# A nanobody against U6 snRNA phosphodiesterase 1

Target, U6 snRNA phosphodiesterase 1: MNAAPLVGYSSSGSEDEAEAVAAGRSKPGSGLHRCGQNPLPSQRFPVPDSVLNMFPSTEEGPEDDSARHGGRIRTFPHERGNWATHIYIPYEANEEFQDLLDVLLPRAQMFAPRLVQMEEFHLSLSQSVVLRHHWILPFVQVLKDRMASFQRFFFTANRVKIYTNQEKTRTFIGLEVSSGHAQFLDMVSEVDRVMKEFDLTTFYQDPSFHVSLAWCVGDARLQLEGQCQQELQEIVDEFEDSEMLLRVLAEQVRCKSGNKFFSMPLK

Starting nanobody, numbered sequentially along the chain: QVQLVESGGGLVQVGGSLRLSCVVSGSVSNMIMMGWYRQAPGKRREMVADIFKFGLTFYAGSVKGRFTISRDNAKKTSYLQMNNVKPEDTGVYYCRLDTTGDYWGQGTQVTVSS

Structure prediction before any mutation:
């Protein structure tokens, strides 16, 4: 079943799969509900905007028979978030990266006080899509087979950019990849072939590969683009000049589906 | 209107072989997955085998190595070759087409006798 087109839409370089704010959860801090910068987010685990656009069934029924109901598709229940699937490279924040964030975030908060730090970091290789439960293992198997030939590679994400989700209800500060873009494109090309085989939405055209650092509610581009972005870039440039500290080894691809994680190490 | 018609069911001796066929009729775009499910008396319907349009196959552990699913995309047909059948393979076998819609056949009875 191709439920992915119903939920896979996102803007280029989107944070839909990394951001769970549409349901009021801030991803950079499970305790972001402790941040006064999120006006009334859900105190439960919020989901990304792309996942929130999946409103159909809430039934739980793993092997329930499926039939059309008067020309409608009867689906097994897929609770929001259970089968939401995205593919990414995890980005591990070492001490030096955290030191950078500790300088960047307060400076950015002077321009957009509601910014909160991301809790976990990653670089997306797919949009967020919905898989039928019984497609998950076949999907992961094909993905593992296709990823098996990729080598580990170094990349650098050091260009400050401001992103929004498609609905412009969330704004993100990210570091765009400047070195390694071609390797990311190669990986996305293979991920997209798997997506097409399962009739799922492919990644964005002309992607902007990045790691999101922080986010806030609303469209804060006017506050953050321009002077804020320039100041943050100067901080990043000074930090990187000393030790190439933003050069990171991509060692694995990870697929999250619902609450399950599947790791595919690179060679 | 999409219809799935199974054939090939019947009585088969333990250790024997049987081949099920499922023909899809009607206008269907992108037949992503075809599958075979079965329901034994007093049990829930369970997956037996799935095959995707690109050839990837998946089998229930209880039939792996004994059953083979295949498909002919030009004929819009899936096949389940059942070899070395066991009494626990007895049940009604349903063809499934899982695409943008979810379609099921009427089922065909397979009975394994000693």
């Amino acid at each position: 079943m191709n439920a992915a087109p119903l939920v896979g839409y996102s803007s280029s370089g989107s944070e839909d799969e990394a951001e769970a704010v549409a349901a009021g959860r801030s991803k950079p801090g499970s305790g972001l509900h402790r941040c006064g910068q999120n006006p009334l987010p859900s105190q439960r685990f919020p989901v990304p905007d792309s996942v929130l656009n999946m409103f159909p069934s809430t039934e739980e029924g793993p092997e329930d028979d499926s039939a059309r109901h008067g020309g409608r598709i009867r689906t097994f229940p897929h609770e929001r978030g259970n089968w939401a699937t995205h593919i990414y490279i995890p980005y591990e924040a070492n001490e030096e990266f955290q030191d950078l964030l500790d300088v960047l975030l307060p400076r950015a908060q002077m321009f957009a006080p509601r910014l909160v730090q991301m809790e976990e970091f990653h670089l997306s290789l797919s949009q967020s899509v919905v898989l039928r439960h019984h497609w998950i293992l076949p999907f992961v198997q094909v993905l593992k087979d296709r990823m098996a030939s990729f080598q580990r590679f170094f990349f650098t994400a050091n260009r400050v950019k401001i992103y929004t989700n498609q609905e412009k209800t969330r704004t993100f500060i990210g570091l765009e990849v400047s070195s390694g873009h071609a390797q990311f494109l190669d990986m996305v090309s293979e991920v997209d072939r798997v997506m097409k085989e399962f009739d799922l939405t492919t990644f964005y055209q002309d992607p902007s590969f990045h790691v999101s650092l922080a986010w806030c509610v609303g469209d804060a581009r006017l506050q953050l683009e321009g002077q804020c972005q320039q100041e943050l870039q100067e901080i990043v440039d000074e930090f990187e000049d000393s030790e190439m500290l933003l050069r990171v080894l991509a060692e694995q691809v990870r697929c999250k589906s619902g609450n399950k994680f599947f790791s595919m190490p690179l060679k | 209107q999409v219809q799935l018609v199974e054939s090939g069911g019947g009585l088969v001796q333990v250790g024997g072989s049987l081949r099920l066929s499922c023909v899809v009729s009607g206008s269907v775009s992108n037949m992503i997955m075809m599958g075979w499910y079965r329901q034994a008396p007093g049990k829930r319907r369970e997956m037996v085998a799935d095959i995707f349009k690109f050839g990837l196959t998946f089998y229930a552990g209880s039939v792996k190595g004994r059953f083979t699913i295949s498909r002919d995309n030009a004929k819009k047909t899936s096949y389940l070759q059942m070899n070395n059948v066991k009494p626990e393979d007895t049940g009604v076998y349903y063809c499934r087409l899982d695409t943008t819609g979810d379609y099921w056949g009427q089922g065909t009875q397979v009975t394994v006798s000693s």

All structures and binding effects described here were inferred by computation, not observed.

## The CDR loops

The first mutant, I32S+F54R+L56I+R96T, had lower predicted affinity than the starting nanobody. Neither docked convincingly, so contacts offered no explanation.

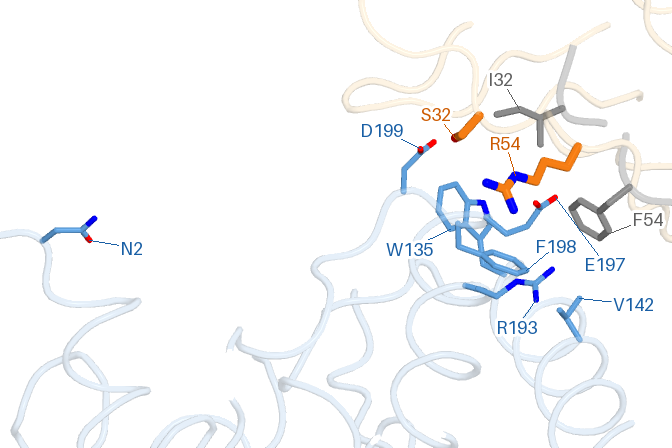
F54R and I32S near target W135, V142 and F198, with old side chains gray, new ones orange and target residues blue. Each close-up shows one of several predicted models, with close polar atoms joined by dashes; a bond that most other predictions lack is treated as absent in the text.

R96G+D98Q+D102T+Y103D, all in CDR3, was predicted to be deleterious. Again there was no reliable complex to interpret, and the starting sequence remained the incumbent.

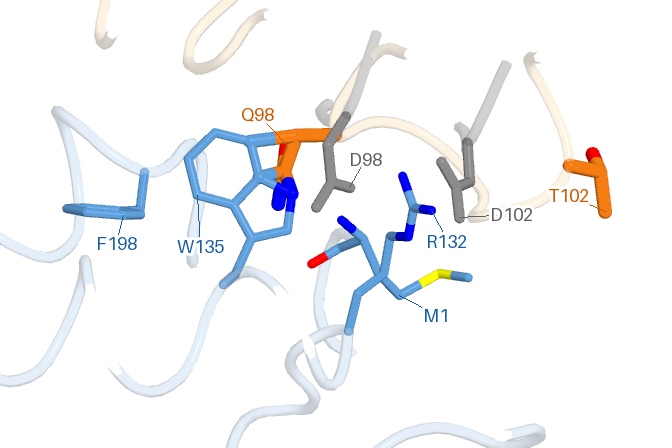
D98Q and D102T near target R132, W135 and F198.

## CDR3 and CDR1 at target W135

T100Y, in CDR3, was predicted to be beneficial and became the incumbent. A defined pose emerged, with Y100 lying against target W135 and hydrogen bonding to the backbone of target F198. Tyrosine probably supplied an anchor that threonine could not, offering a broad ring for the tryptophan and a hydroxyl with longer reach.

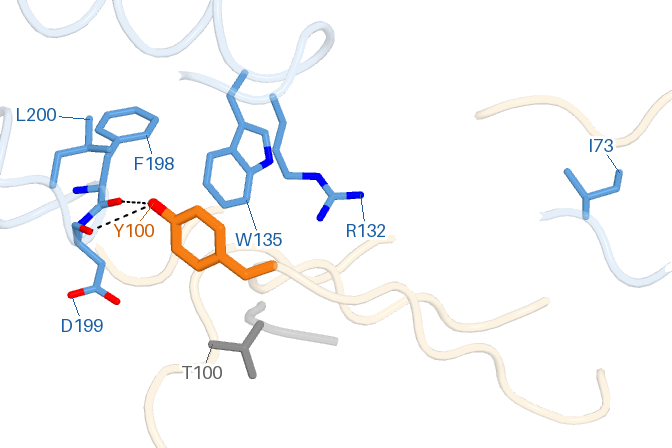
T100Y near target R132, W135 and F198.

I32P, in CDR1, lowered predicted affinity sharply. I32 had rested on target W135, and with proline the pose became uncertain. The shorter side chain or constrained backbone may have disturbed the loop in this background.

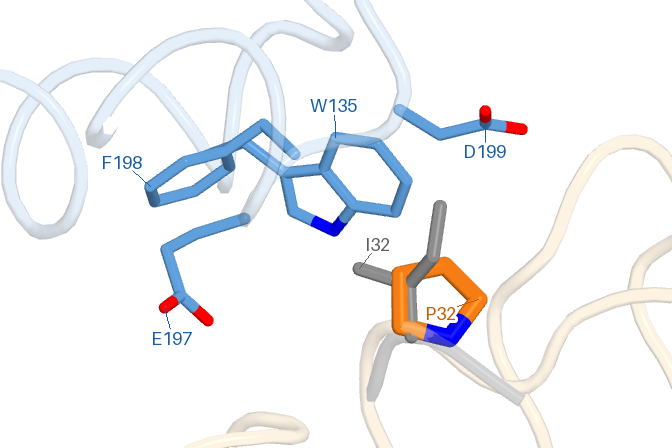
I32P near target W135, F198 and D199.

## CDR2 and CDR1 along target K196 to D199

Predicted affinity rose with F54L, which was kept. F54 had covered target V142, E197 and F198; L54 instead lay against K196 and E197, hydrogen bonding to the latter through its backbone. As the nanobody shifted, its K53 formed a salt bridge with target D199 and its L56 settled onto V142 and E197, while its F52 and L56 left target P138. The smaller leucine seems to have let CDR2 reseat along this acidic stretch.

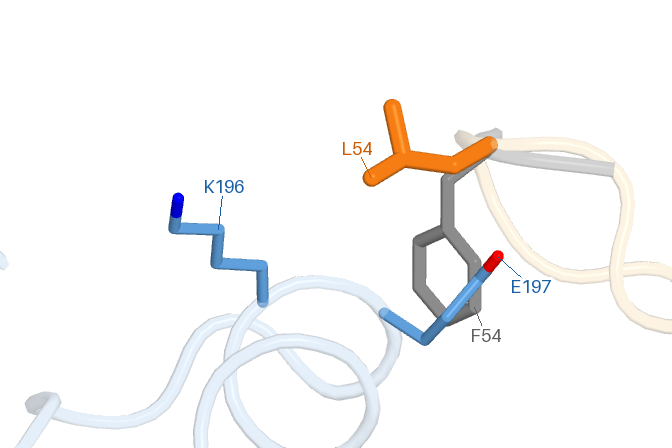
F54L beside target K196 and E197.

L56F was predicted to be deleterious. The incumbent's L56 sat against target V142, E197 and F198, whereas the mutant had no dependable pose. A rigid ring was perhaps too bulky there.

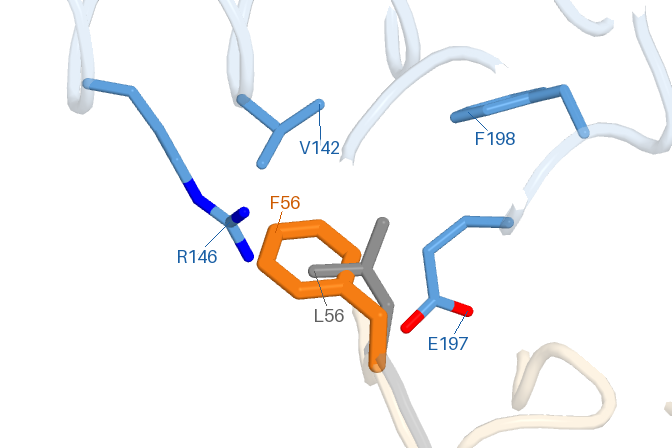
L56F near target V142, E197 and F198.

I32P, now on the F54L background, gave lower predicted affinity. I32 had been touching target W135, F198 and D199, and proline again left the docking unresolved.

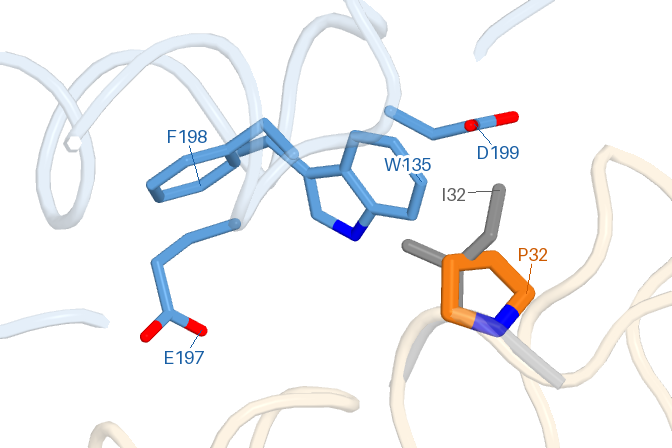
I32P near target W135, E197, F198 and D199.

## CDR3 and CDR2 across the site

The CDR3 substitution T99N was predicted to be beneficial and joined the incumbent. T99 had hydrogen bonded through its backbone to target R132, yet N99 made no lasting contact. The pose moved, bringing nanobody M33 onto target W135 and nanobody R96 onto H134, though also near the like charge of R132. Hydrogen bonds from nanobody D98 to target W135 and from Y100 to D199 disappeared. Any gain was presumably indirect, through loop shape.

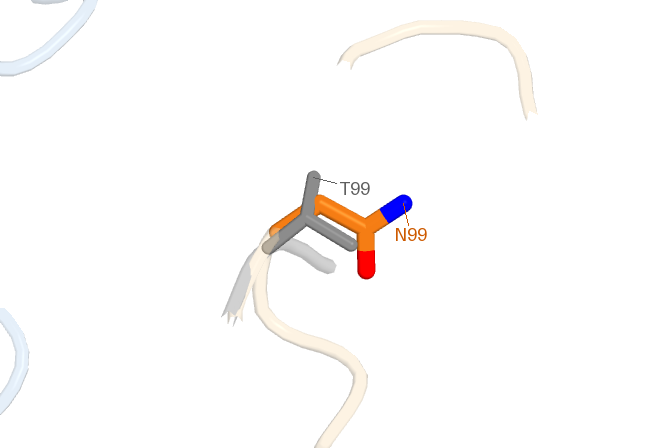
T99N, with no target residue near enough to draw.

With F52D+L54Y, in CDR2, predicted affinity fell steeply and no credible pose remained. F52 had packed against target W135, E197 and F198, and L54 against K196 and E197. Aspartate would put a negative charge beside aromatic rings and a glutamate, a likely penalty, although the tyrosine may have contributed too.

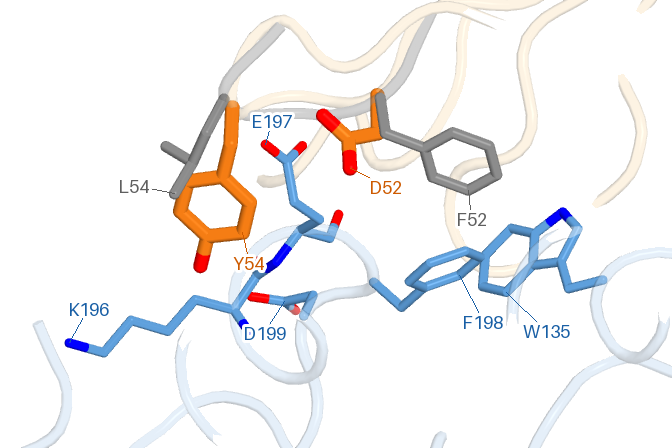
L54Y and F52D near target W135, K196, E197 and F198.

L56Y+R96F was predicted to be strongly deleterious. Y56 kept contact with target V142 and hydrogen bonded to D145, but gave up the hold L56 had on E197 and F198. F96 removed the like-charge pairing with target R132 but lost the packing on H134. The shift also broke the salt bridge from nanobody K53 to target D199. New contacts, including F52 on target P138, apparently could not compensate.

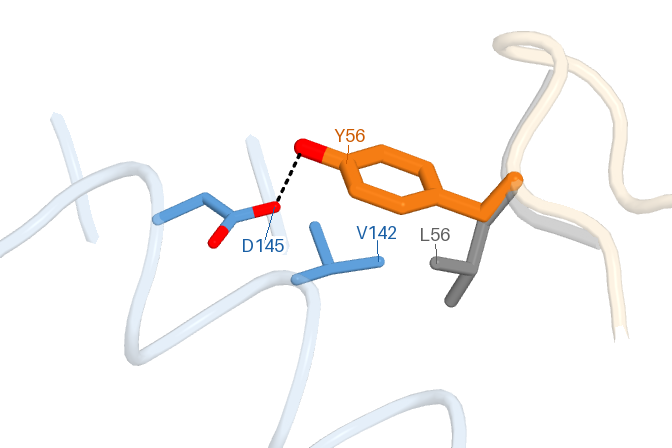
L56Y beside target V142 and D145.

For I32P+G101N, spanning CDR1 and CDR3, predicted affinity was higher, and both substitutions were carried forward. P32 retained isoleucine's contacts with target W135 and D199 but not F198; N101, like the glycine, made no persistent contact. In the adjusted pose, nanobody F58 reached target V142 and F198 and nanobody D98 packed on H134, while L54 and L56 lost their backbone hydrogen bonds to target E197. Proline's effect may have depended on N101 or on the N99 acquired since it was last tried; these mutants could not distinguish the two.

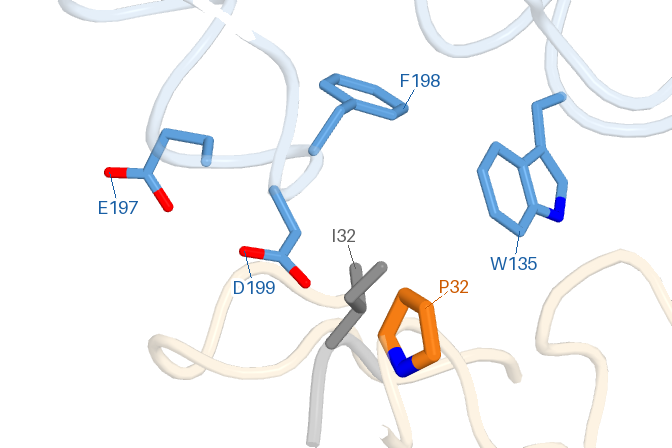
I32P near target W135, F198 and D199.

F52V+L56I+Y100E+D102E, across CDR2 and CDR3, had much lower predicted affinity and no trustworthy pose. In the incumbent, F52 lay on target W135 and F198, and L56 on V142, E197 and F198. Y100 packed against target V130, R132 and W135 and hydrogen bonded to the V130 backbone, while D102 only grazed R132. Removing both rings from W135 was a plausible cause, but no substitution was isolated.

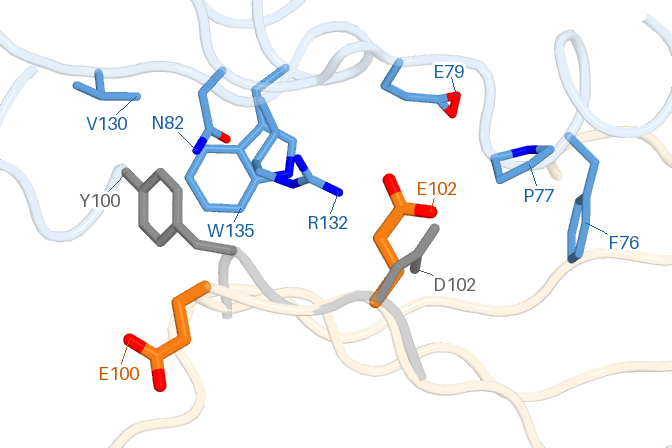
Y100E and D102E near target V130, R132 and W135.

The computed affinity of F52M+L54R+D98S+Y100H was far below the incumbent's. This mutant docked elsewhere: M52 met target V103, I235 and E238, R54 formed salt bridges with target E240 and D241, and H100 bonded to target E95 and D99. S98 found no steady partner, whereas D98 had made a salt bridge with target R132 and a hydrogen bond with H134. Losing these along with F52 and Y100 probably left too little to hold the nanobody at the W135 site.

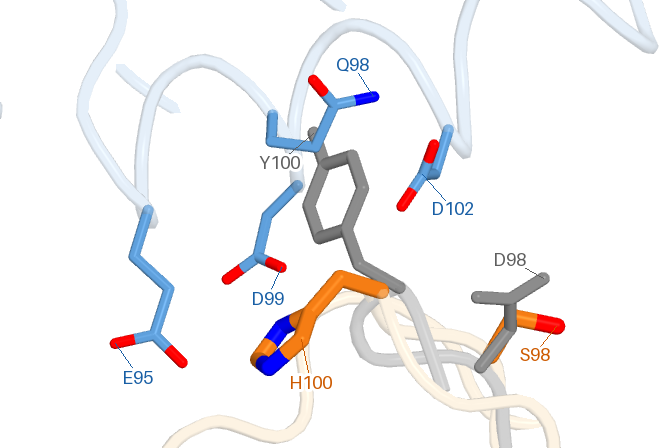
Y100H and D98S near target E95, Q98, D99 and D102.

## CDR1 and CDR2 around target E197

N30S+M31L+L56S+T57A was predicted to be beneficial and replaced the incumbent. In CDR1, S30 lost asparagine's hydrogen bond to target D199, and both it and L31 merely brushed that residue. In CDR2, A57 stayed out of contact, like the threonine before it. S56 traded leucine's packing on target V142 and F198 for side-chain and backbone hydrogen bonds to E197.

The pose shifted, so that nanobody K53 bonded backbone to backbone with target E197 and F52 gained P138 and E197, while F58 left F198 and R96 lost a hydrogen bond to H134. A small hydroxyl suits a close approach to a carboxylate, but serine's share of the gain was not tested separately.

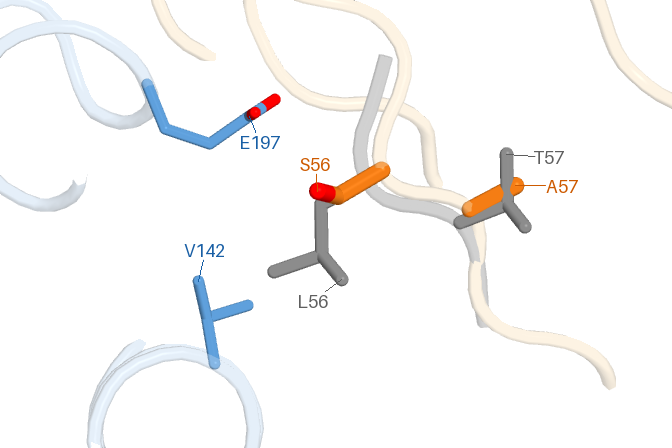
L56S and T57A near target V142 and E197.

F52N alone was predicted to be severely deleterious. F52 had bridged target W135, P138, E197 and F198, and with asparagine the pose was no longer defined. A small amide presumably could not cover this largely nonpolar patch, in keeping with the poor predictions for the mutants carrying aspartate, valine or methionine here.

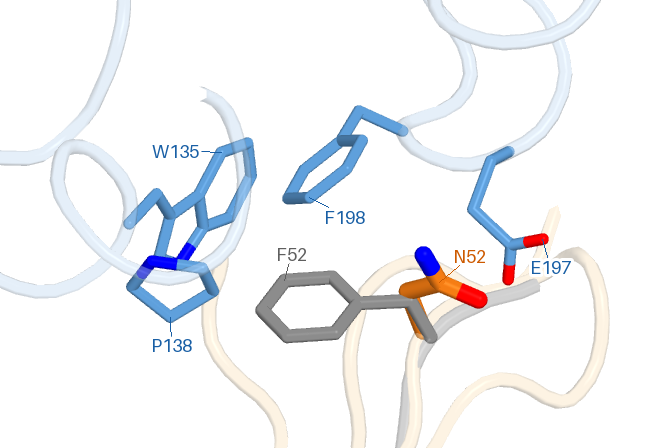
F52N near target W135, P138, E197 and F198.

## What the target wants

The best design carried N30S+M31L+I32P+F54L+L56S+T57A+T99N+T100Y+G101N, with a confidently modelled interface and predicted affinity far above that of the start.

Its sequence: QVQLVESGGGLVQVGGSLRLSCVVSGSVSSLPMMGWYRQAPGKRREMVADIFKLGSAFYAGSVKGRFTISRDNAKKTSYLQMNNVKPEDTGVYYCRLDNYNDYWGQGTQVTVSS

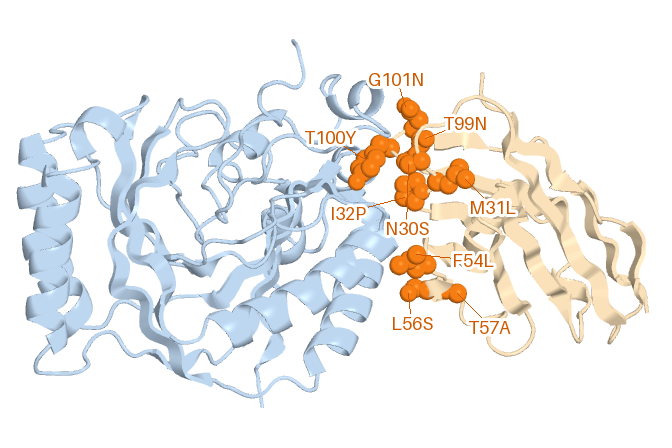
The final complex, with the target pale blue, the nanobody pale orange and substituted side chains as orange spheres.

The predictions favor aromatic cover around target W135, from nanobody F52 and Y100, both supported by single substitutions. Nanobody P32 and M33 added packing on that tryptophan, and F58 covered target P138, Q141 and V142.

At the edges, the models favor complementary polar groups: nanobody D98 against target R132 and H134, K53 against target D199, and the backbone of residues 53 to 56 hydrogen bonded to target E197. The preferred CDR2 had leucine at 54 and a small serine at 56, although the serine arrived with other changes. Asparagine at 99 was predicted to help without a contact of its own.

The predictions argue against removing the rings at nanobody positions 52 or 100, and against placing aromatics at 54 or 56. Proline at 32 was favored only alongside N99 and N101, so it should not be assumed to transfer to another background.